The target is the DUF2922 domain-containing protein from Lactobacillaceae, possibly shown as a single domain: MAKKVLKLVFKNAKEKSKMITIADPKEGLSKEVVQESMTKIAATKAFTKDEVVLYDSVDSAKYYTTQADEIFDNEAE
The binder is a nanobody, and its starting sequence is: QVQLVESGGGLVQAGGTLKLSCAASGSTSSIILMAWYRQAPGKQRELVASIFNGGRTNYADSVKGRFTISKDNAENTLYLRMNSLKPEDTAVYYCKALAVYSHRAPNYWGQGTQVTVSS

Here is the predicted structure of the unmutated complex.
């Protein structure tokens, strides 16, 4: 069964990638609306780790689908 | 559209505990992030804690270890458990939701609930 998530990638204030995973996303979201949501998250600047802002700038976003097709399972019987 | 209603505020002595609730209604399946903000008199509104619908949480340094954000998806209710309260935690606490629709990603705010911590 396929699982689909939306992964939002930010850069922190030291240019390291920070990723947030959104469960059960709406399908087919446009770049424009995803970028709008990420910009609103990044505008928050308030969360830091070791004095580094975690979600400083918007980098990228992708849908990520994981599918496992069973060939056999000896424990199913 | 999303409506947010906060409750659970009140007066408590320093060292005490409160649990805030934020009931969400409307298009709640479109919410990707919920958060608690607070605003003390004469100060700017500041982020206290956030939770993404994938479960990831973030906290302001001033509340780490004392406050816990959580969400009950069945009841569409956001919580903030506040332990070891200090007078500097006195503020109006606001619930916020970021939703994502086909054409827009709006923020929604509740009306706020007052928390007062006496020394």
């Amino acid at each position: 069964m396929a699982k689909k998530v939306l992964k939002l990638v930010f850069k922190n204030a030291k240019e390291k990638s920070k990723m947030i995973t959104i469960a059960d996303p709406k399908e087919g979201l446009s770049k424009e609306v995803v970028q709008e949501s990420m910009t609103k998250i990044a505008a928050t600047k308030a969360f830091t780790k070791d004095e580094v802002v975690l979600y400083d700038s918007v980098d990228s976003a992708k849908y990520y689908t994981t599918q496992a097709d069973e060939i056999f399972d000896n424990e199913a019987e | 559209q999303v409506q947010l209603v906060e409750s659970g505020g009140g007066l408590v002595q320093a060292g005490g505990t409160l649990k805030l609730s934020c009931a969400a209604s409307g298009s709640t399946s479109s919410i990707i992030l919920m958060a608690w903000y607070r605003q003390a008199p004469g100060k700017q509104r500041e982020l206290v804690a956030s939770i993404f619908n994938g479960g990831r949480t973030n906290y302001a340094d001033s509340v780490k270890g004392r406050f816990t954000i959580s969400k009950d998806n069945a009841e569409n209710t956001l919580y903030l458990r506040m332990n070891s309260l200090k007078p500097e935690d006195t503020a109006v606490y606001y619930c916020k939701a970021l939703a994502v629709y086909s054409h827009r990603a709006p923020n929604y705010w509740g009306q706020g609930t007052q928390v007062t911590v006496s020394s």

Residues are numbered sequentially along each chain, not by an antibody scheme. No binding has been measured here: structures and outcomes alike are computed.

The site on the target joins a strand (Ile20 to Ile22), a helix (Val33 to Thr44) and nearby loops that include Leu29, Ala46, Phe47 and Tyr55. In the starting model, the binder's Phe52 packs against Ile20, Ile22 and Ile41 of the target, and the side chain of Asn53 hydrogen-bonds to the backbone of Ala23. Binder Leu98 and Val100 lie along the helix, where the backbone of Ala105 hydrogen-bonds to Glu36 and Lys40. Binder Arg104 sits near Lys40, a residue of like charge. Each trial below alters the incumbent, the best design so far.

Trial 1 combines p.Ser50Arg, p.Phe52His, p.Ser102Gly and p.Arg104Leu. Applied to this binder, they yield a far looser predicted binder of the target, and the incumbent stays. Ser50 had packed on Phe47, and Phe52 on the three isoleucines; the variant has no reliably modelled interface to set against these contacts. Polar histidine probably suits the isoleucine patch less well than phenylalanine.

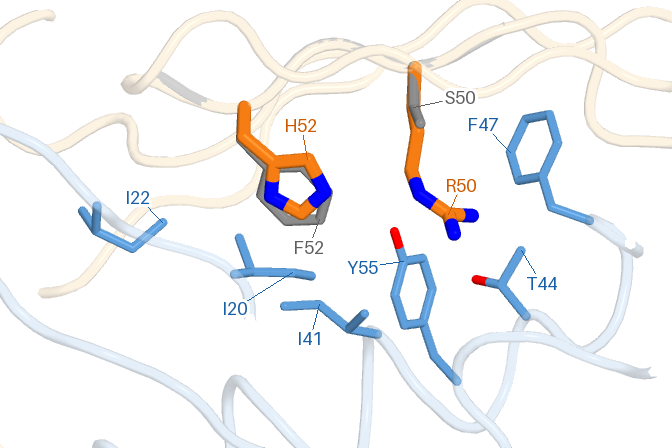
Binder edits p.Ser50Arg and p.Phe52His near target Ile20, Ile22, Ile41 and Phe47, with the old side chains gray, the new ones orange, the target's residues blue, and the variant laid onto the earlier pose. In every panel, a dashed line is a polar contact in that particular model; only those that persist from model to model count as bonds in the text.

Trial 2 combines p.Gly54Asn, p.Tyr101Phe and p.Asn107Leu. The variant's predicted binding outperforms the incumbent, and all three edits are carried forward. The side chain of Asn54 now hydrogen-bonds to the backbone of Thr21, and Leu107 packs on Lys40, which Asn107 had only grazed. Phe101 stays peripheral. Asn58 loses its contacts with Tyr55, while Phe52 gains packing there. Presumably the new side chain at position 54 helps, since glycine has none to offer.

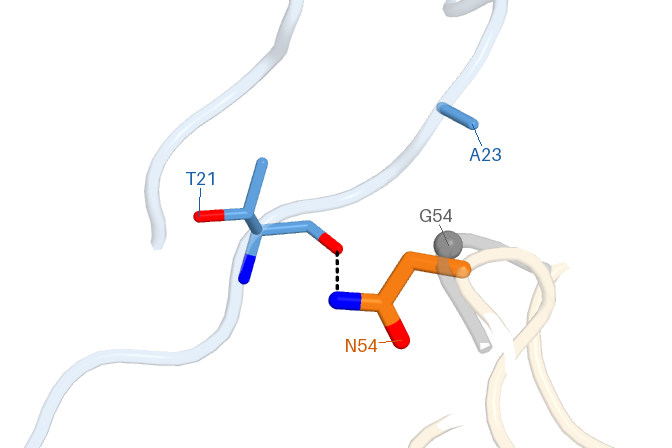
Binder edit p.Gly54Asn beside target Thr21 and Ala23.

Trial 3 combines p.Asn53Ser, p.Leu98Phe and p.Leu107Arg. My guess, following the model, is that this set weakens binding severely; the incumbent is retained. Asn53 had bonded to the backbone of Ala23, Leu98 had packed on Ser37, Lys40 and Ile41, and Leu107 had covered Lys40. None of these contacts can be traced with confidence in the variant. Arg107 may repel Lys40, as both are positively charged.

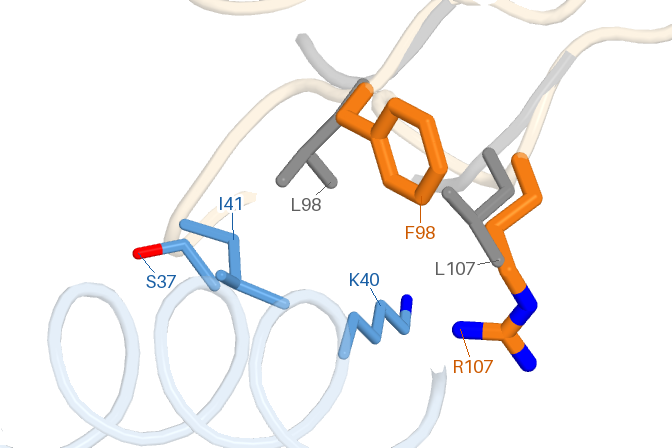
Binder edits p.Leu98Phe and p.Leu107Arg near target Ser37, Lys40 and Ile41, with the variant laid onto the earlier pose.

Trial 4 combines p.Phe52Leu, p.Asn53Gly, p.Arg104Lys and p.Pro106Asn. With these in place, the binder is predicted to fall far short of the incumbent, which stands. Phe52 had packed on Ile20, Ile41 and Tyr55, and Arg104 had formed a salt bridge with Glu36 despite lying near Lys40. The variant's own placement is too uncertain to interpret. Gly53 has no side chain with which to replace the hydrogen bond to Ala23, a likely handicap.

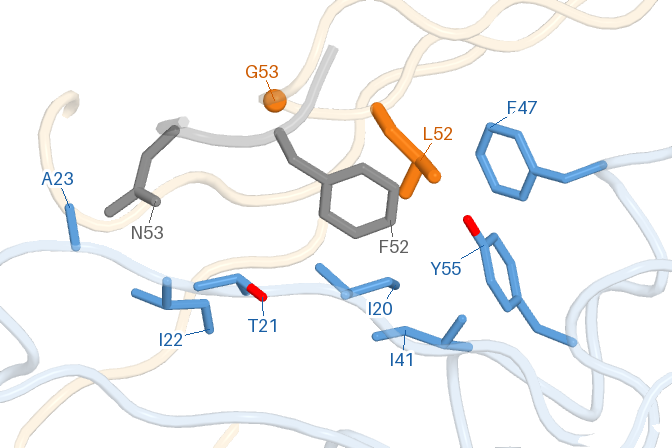
Binder edits p.Phe52Leu and p.Asn53Gly near target Ile20, Ala23, Ile41 and Tyr55.

Trial 5 combines p.Asn53Val, p.Val100Ile and p.His103Phe. Predicted affinity following these edits turns out much lower, so none is kept. Val100 had packed on Leu29, and His103 had only skimmed Val33; the model settles on no dependable arrangement for their replacements. Valine at position 53 cannot make the side-chain hydrogen bond that asparagine made to Ala23, which may contribute.

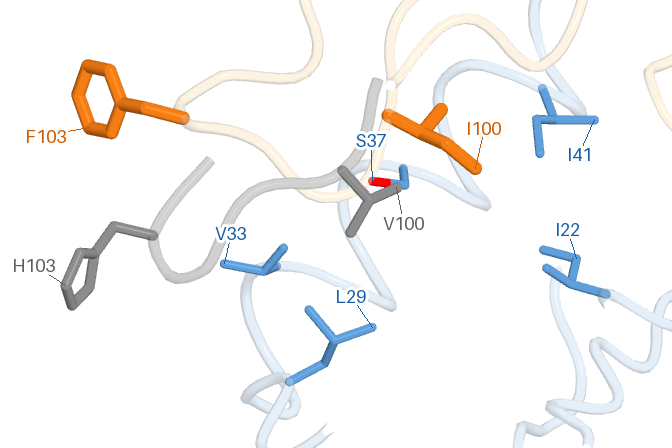
Binder edits p.Val100Ile and p.His103Phe near target Leu29, Val33 and Ser37.

In trial 6 the binder is changed by p.Ile32Phe, p.Asn54Ile, p.Phe101Trp and p.Ala105Thr. What follows for predicted binding is a large impairment, and the incumbent stays. Contacts are not simply lost: Phe32 reaches Ile20 and Ile41 as well as Ile22, and Trp101 packs widely, from Leu6 to Ser37. Yet the whole pose shifts, Ile54 loses the bond to Thr21, and Thr105 keeps its packing but not its backbone hydrogen bonds to Glu36 and Lys40. Those lost polar contacts perhaps outweigh the added surface.

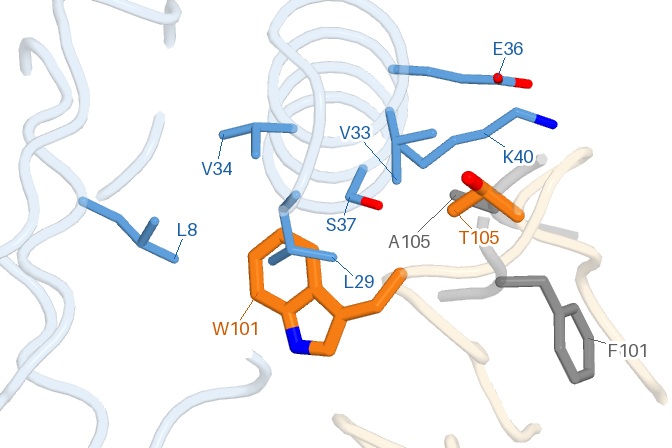
Binder edits p.Phe101Trp and p.Ala105Thr near target Leu8, Val34, Glu36, Ser37 and Lys40, with the old binder laid onto the new pose.

Trial 7 combines p.Asn53Gln, p.Val100Ile, p.Arg104Ser and p.Leu107Phe. Applied to this binder, they yield a tighter predicted binder of the target, and all four are carried forward. Gln53 keeps the hydrogen bond to Ala23 and adds packing on Ile22. Ile100 extends from Leu29 to Val33 and Val34, while Phe107 still covers Lys40. Ser104 gives up the salt bridge with Glu36, but also the like charge near Lys40. The larger, greasy Ile100 plausibly helps here, although the same edit failed to rescue trial 5.

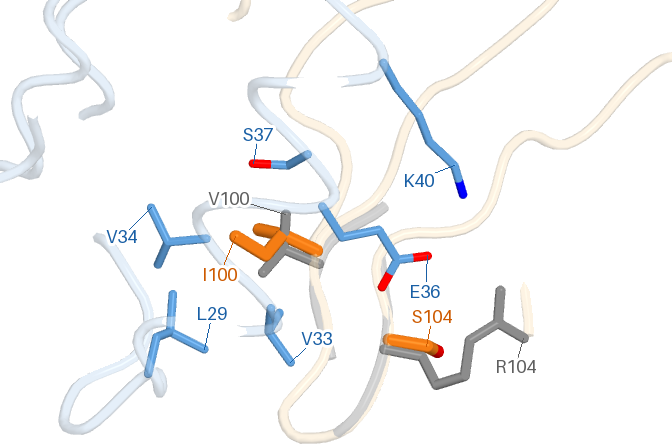
Binder edits p.Val100Ile and p.Arg104Ser near target Leu29, Val33, Val34, Glu36 and Lys40.

Trial 8 combines p.Asn58Ile, p.Ser102Arg, p.Ser104Ala and p.Ala105Asp. The variant's predicted binding underperforms the incumbent by a wide margin, and the edits are dropped. Asn58 had packed on Phe47 and bonded to the backbone of Thr48, while Ala105 had held Glu36 and Lys40 through its backbone. No trustworthy contacts emerge for the replacements. Isoleucine's side chain cannot hydrogen-bond, a probable cost at position 58.

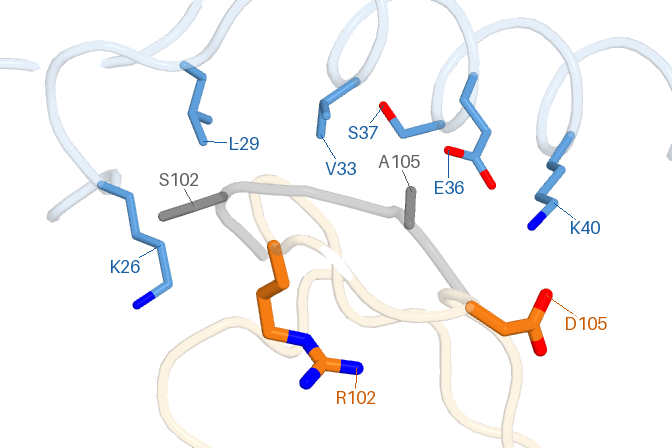
Binder edits p.Ser102Arg and p.Ala105Asp near target Lys26, Val33, Glu36 and Lys40, with the variant laid onto the earlier pose.

Trial 9 combines p.Leu33Pro, p.Ala105Val and p.Phe107Tyr. My guess, again from the model, is that the set weakens binding greatly; the incumbent remains. Leu33 had packed on Phe47, Ala105 on Glu36 and Ser37, and Phe107 on Lys40. How the new residues would meet the target is left unresolved. Valine is bulkier than alanine and may crowd the helix at position 105.

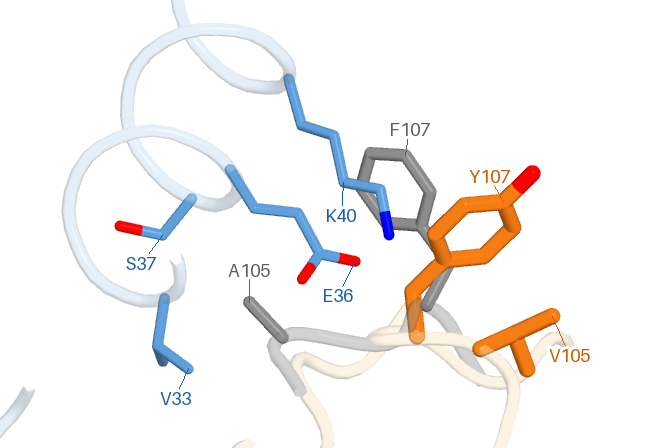
Binder edits p.Ala105Val and p.Phe107Tyr near target Glu36, Ser37 and Lys40, with the variant laid onto the earlier pose.

Trial 10 combines p.Phe52Trp, p.Ser102Arg, p.Ala105Lys and p.Pro106Gln. With these in place, the binder is predicted to perform far worse than the incumbent, which is kept. Trp52 gains Phe10 and a hydrogen bond to Tyr55 but loses Phe47, and Arg102 bonds to the backbone of Glu27. Lys105 still packs on Glu36 and Ser37 but loses both backbone hydrogen bonds, and Gln106 has no lasting contact. A lysine near Lys40 probably adds repulsion.

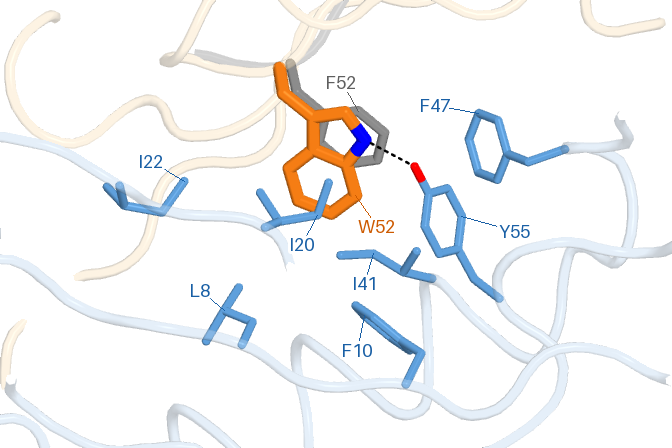
Binder edit p.Phe52Trp near target Phe10, Ile20, Ile41, Phe47 and Tyr55.

Trial 11 combines p.Phe52Pro, p.Asn54Ile, p.Asn58Arg and p.Ser104Arg. Predicted affinity following these edits turns out much lower, and the incumbent is unchanged. Phe52 had touched Ile20, Ile41, Phe47 and Tyr55, and Asn54 and Asn58 had bonded to the backbones of Thr21 and Thr48. The variant gives no firm picture of what replaces them. Arg104 returns a positive charge to the neighbourhood of Lys40, which may be unhelpful.

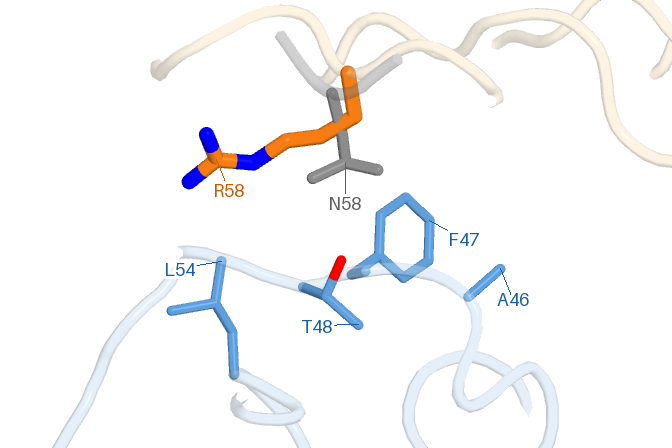
Binder edit p.Asn58Arg near target Ala46, Phe47, Thr48 and Leu54.

In trial 12 the binder is changed by p.Phe52Leu, p.Arg56Glu, p.Asn58Ser and p.Ser102Arg. What follows for predicted binding is enhancement, and all four edits are carried forward. Leu52 keeps Ile20 and Phe47 but gives up Ile41 and Tyr55. Glu56 keeps the hydrogen bond to Tyr55 and now packs on it and on Phe47. Ser58 bonds to the backbone of Ala46 instead of Thr48, and Arg102 remains marginal. Asn54 loses its bond to Thr21. Glu56 perhaps compensates for the smaller residue at position 52.

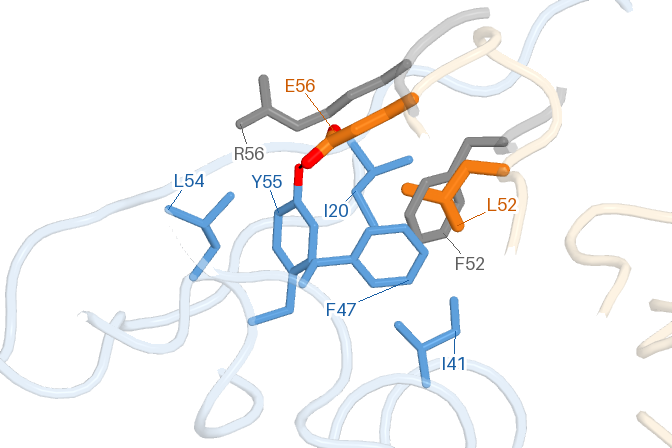
Binder edits p.Phe52Leu and p.Arg56Glu near target Ile20, Ile41, Phe47 and Tyr55.

Trial 13 combines p.Leu52Val, p.Leu98Ala and p.Phe107Ser. Applied to this binder, they yield a far looser predicted binder, and the incumbent stays. Val52 makes only fleeting contact with the isoleucines, and Ala98 retains just a trace of contact with Lys40. Ser107 exchanges packing on Lys40 for a hydrogen bond to it. Leu33 also loses Phe47. The likely common factor is lost hydrophobic bulk.

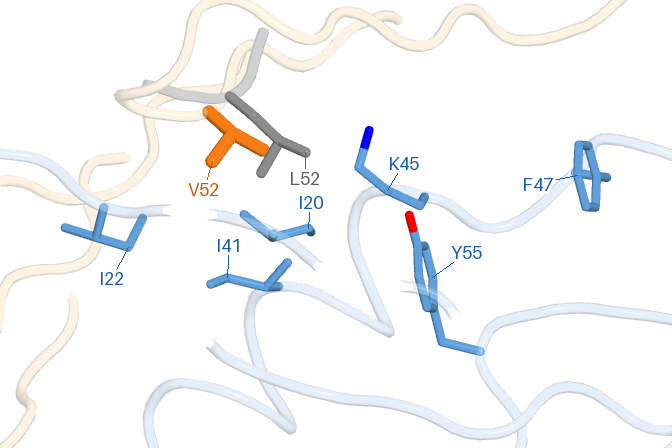
Binder edit p.Leu52Val near target Ile20, Ile22, Ile41 and Phe47.

Trial 14 combines p.Asn54Gly, p.Glu56Gln, p.Ile100Val and p.Arg102Leu. The variant's predicted binding underperforms the incumbent, plainly but not drastically, and the edits are dropped. Gln56 reproduces every contact of Glu56. Gly54 touches nothing, and Val100 trades Leu29, Val33 and Val34 for Ser37 and Ile41. Gln53, though unedited, loses its contacts with Ile22 and Ala23. The smaller valine may fill the site less well than isoleucine.

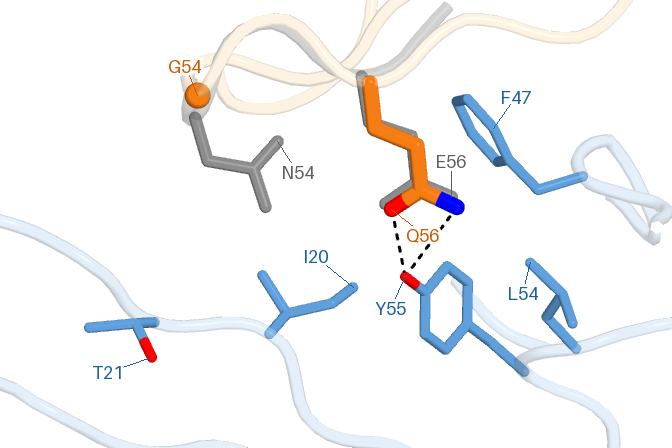
Binder edits p.Asn54Gly and p.Glu56Gln near target Ile20, Thr21, Phe47 and Tyr55.

Trial 15 combines p.Ile32Val, p.Asn54Phe and p.Leu98Thr. My guess, in line with the model, is that they weaken binding strongly; the incumbent holds. Val32 still packs on Ile22, and Phe54 gains Thr21, Ile22 and Ala23. Thr98, however, merely brushes Ile41, where Leu98 had packed on Ser37, Lys40 and Ile41, and Ile100 loses Val33 and Val34. Threonine is smaller and more polar than leucine, which probably suits this surface less.

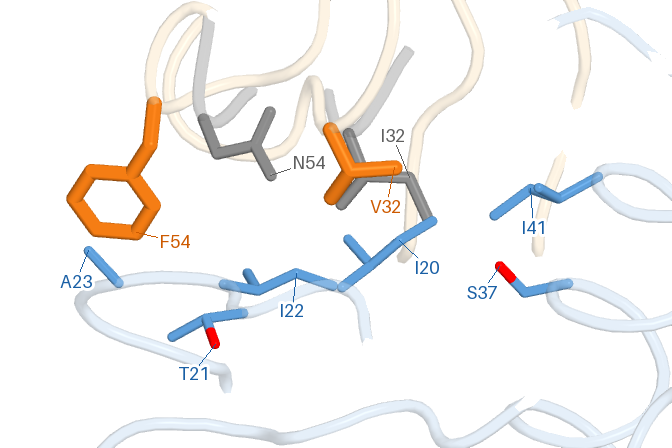
Binder edits p.Ile32Val and p.Asn54Phe near target Thr21, Ile22 and Ala23.

Trial 16 combines p.Gln53Val, p.Thr57Leu, p.Ser58Leu and p.His103Tyr. With these in place, the binder is predicted to do far worse than the incumbent, and none is kept. Leu58 still packs on Ala46 and Phe47 but loses the hydrogen bond to Ala46, just as Val53 loses the one to Ala23. Leu57 and Tyr103 stay as peripheral as their predecessors. Neither valine nor leucine can hydrogen-bond through its side chain, a plausible cause.

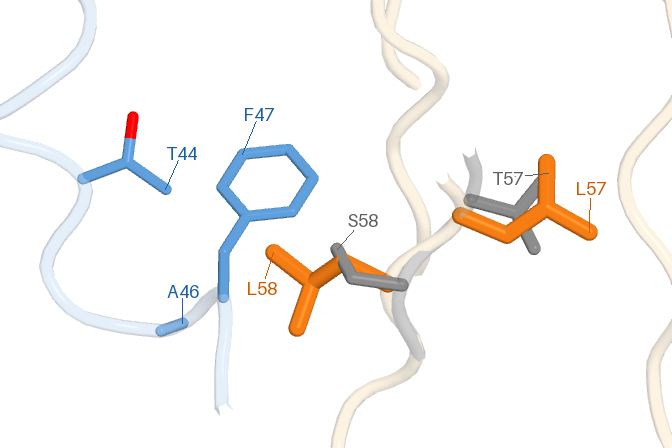
Binder edits p.Thr57Leu and p.Ser58Leu near target Thr44, Ala46 and Phe47.

The overall best is therefore the design from trial 12, predicted to bind far better than the start: QVQLVESGGGLVQAGGTLKLSCAASGSTSSIILMAWYRQAPGKQRELVASILQNGETSYADSVKGRFTISKDNAENTLYLRMNSLKPEDTAVYYCKALAIFRHSAPFYWGQGTQVTVSS

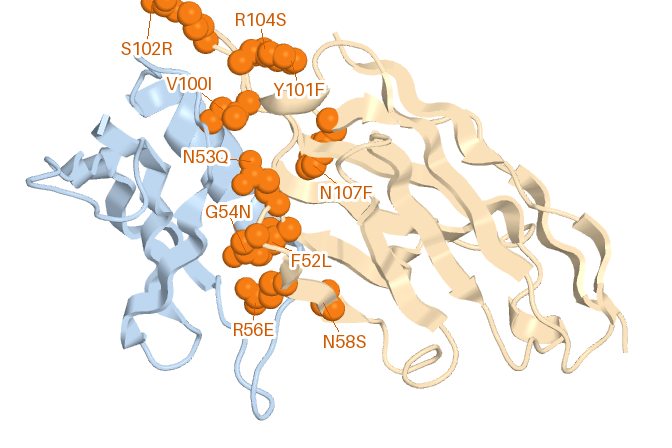
The whole final complex, with the target pale blue, the binder pale orange, and the side chains that differ from the start shown as orange spheres.

Taken together, the predictions favor a binder that sets greasy side chains against the helix and strand and places hydrogen bonds at the edges. Position 98 wants leucine: phenylalanine, alanine and threonine all appear in losing sets. Position 100 seems to prefer isoleucine, and position 107 a hydrophobic residue over Lys40, with arginine, serine and tyrosine all faring poorly in company. Position 105 is best left as alanine, whose backbone holds Glu36 and Lys40; threonine, aspartate, valine and lysine each coincide with a large predicted loss.

Position 53 wants a side chain that can reach the backbone of Ala23, as asparagine and glutamine do, and position 58 a small polar one, such as serine, beside Ala46 and Phe47. At position 56, glutamate serves Tyr55 and Phe47 well. Position 52 is less settled: leucine appears in both a losing and a winning set, so its value depends on its neighbours. Extra positive charge near Lys40 is best avoided, as is trading a hydrogen bond for mere bulk. Because the edits were always tested in groups, each of these preferences remains an inference.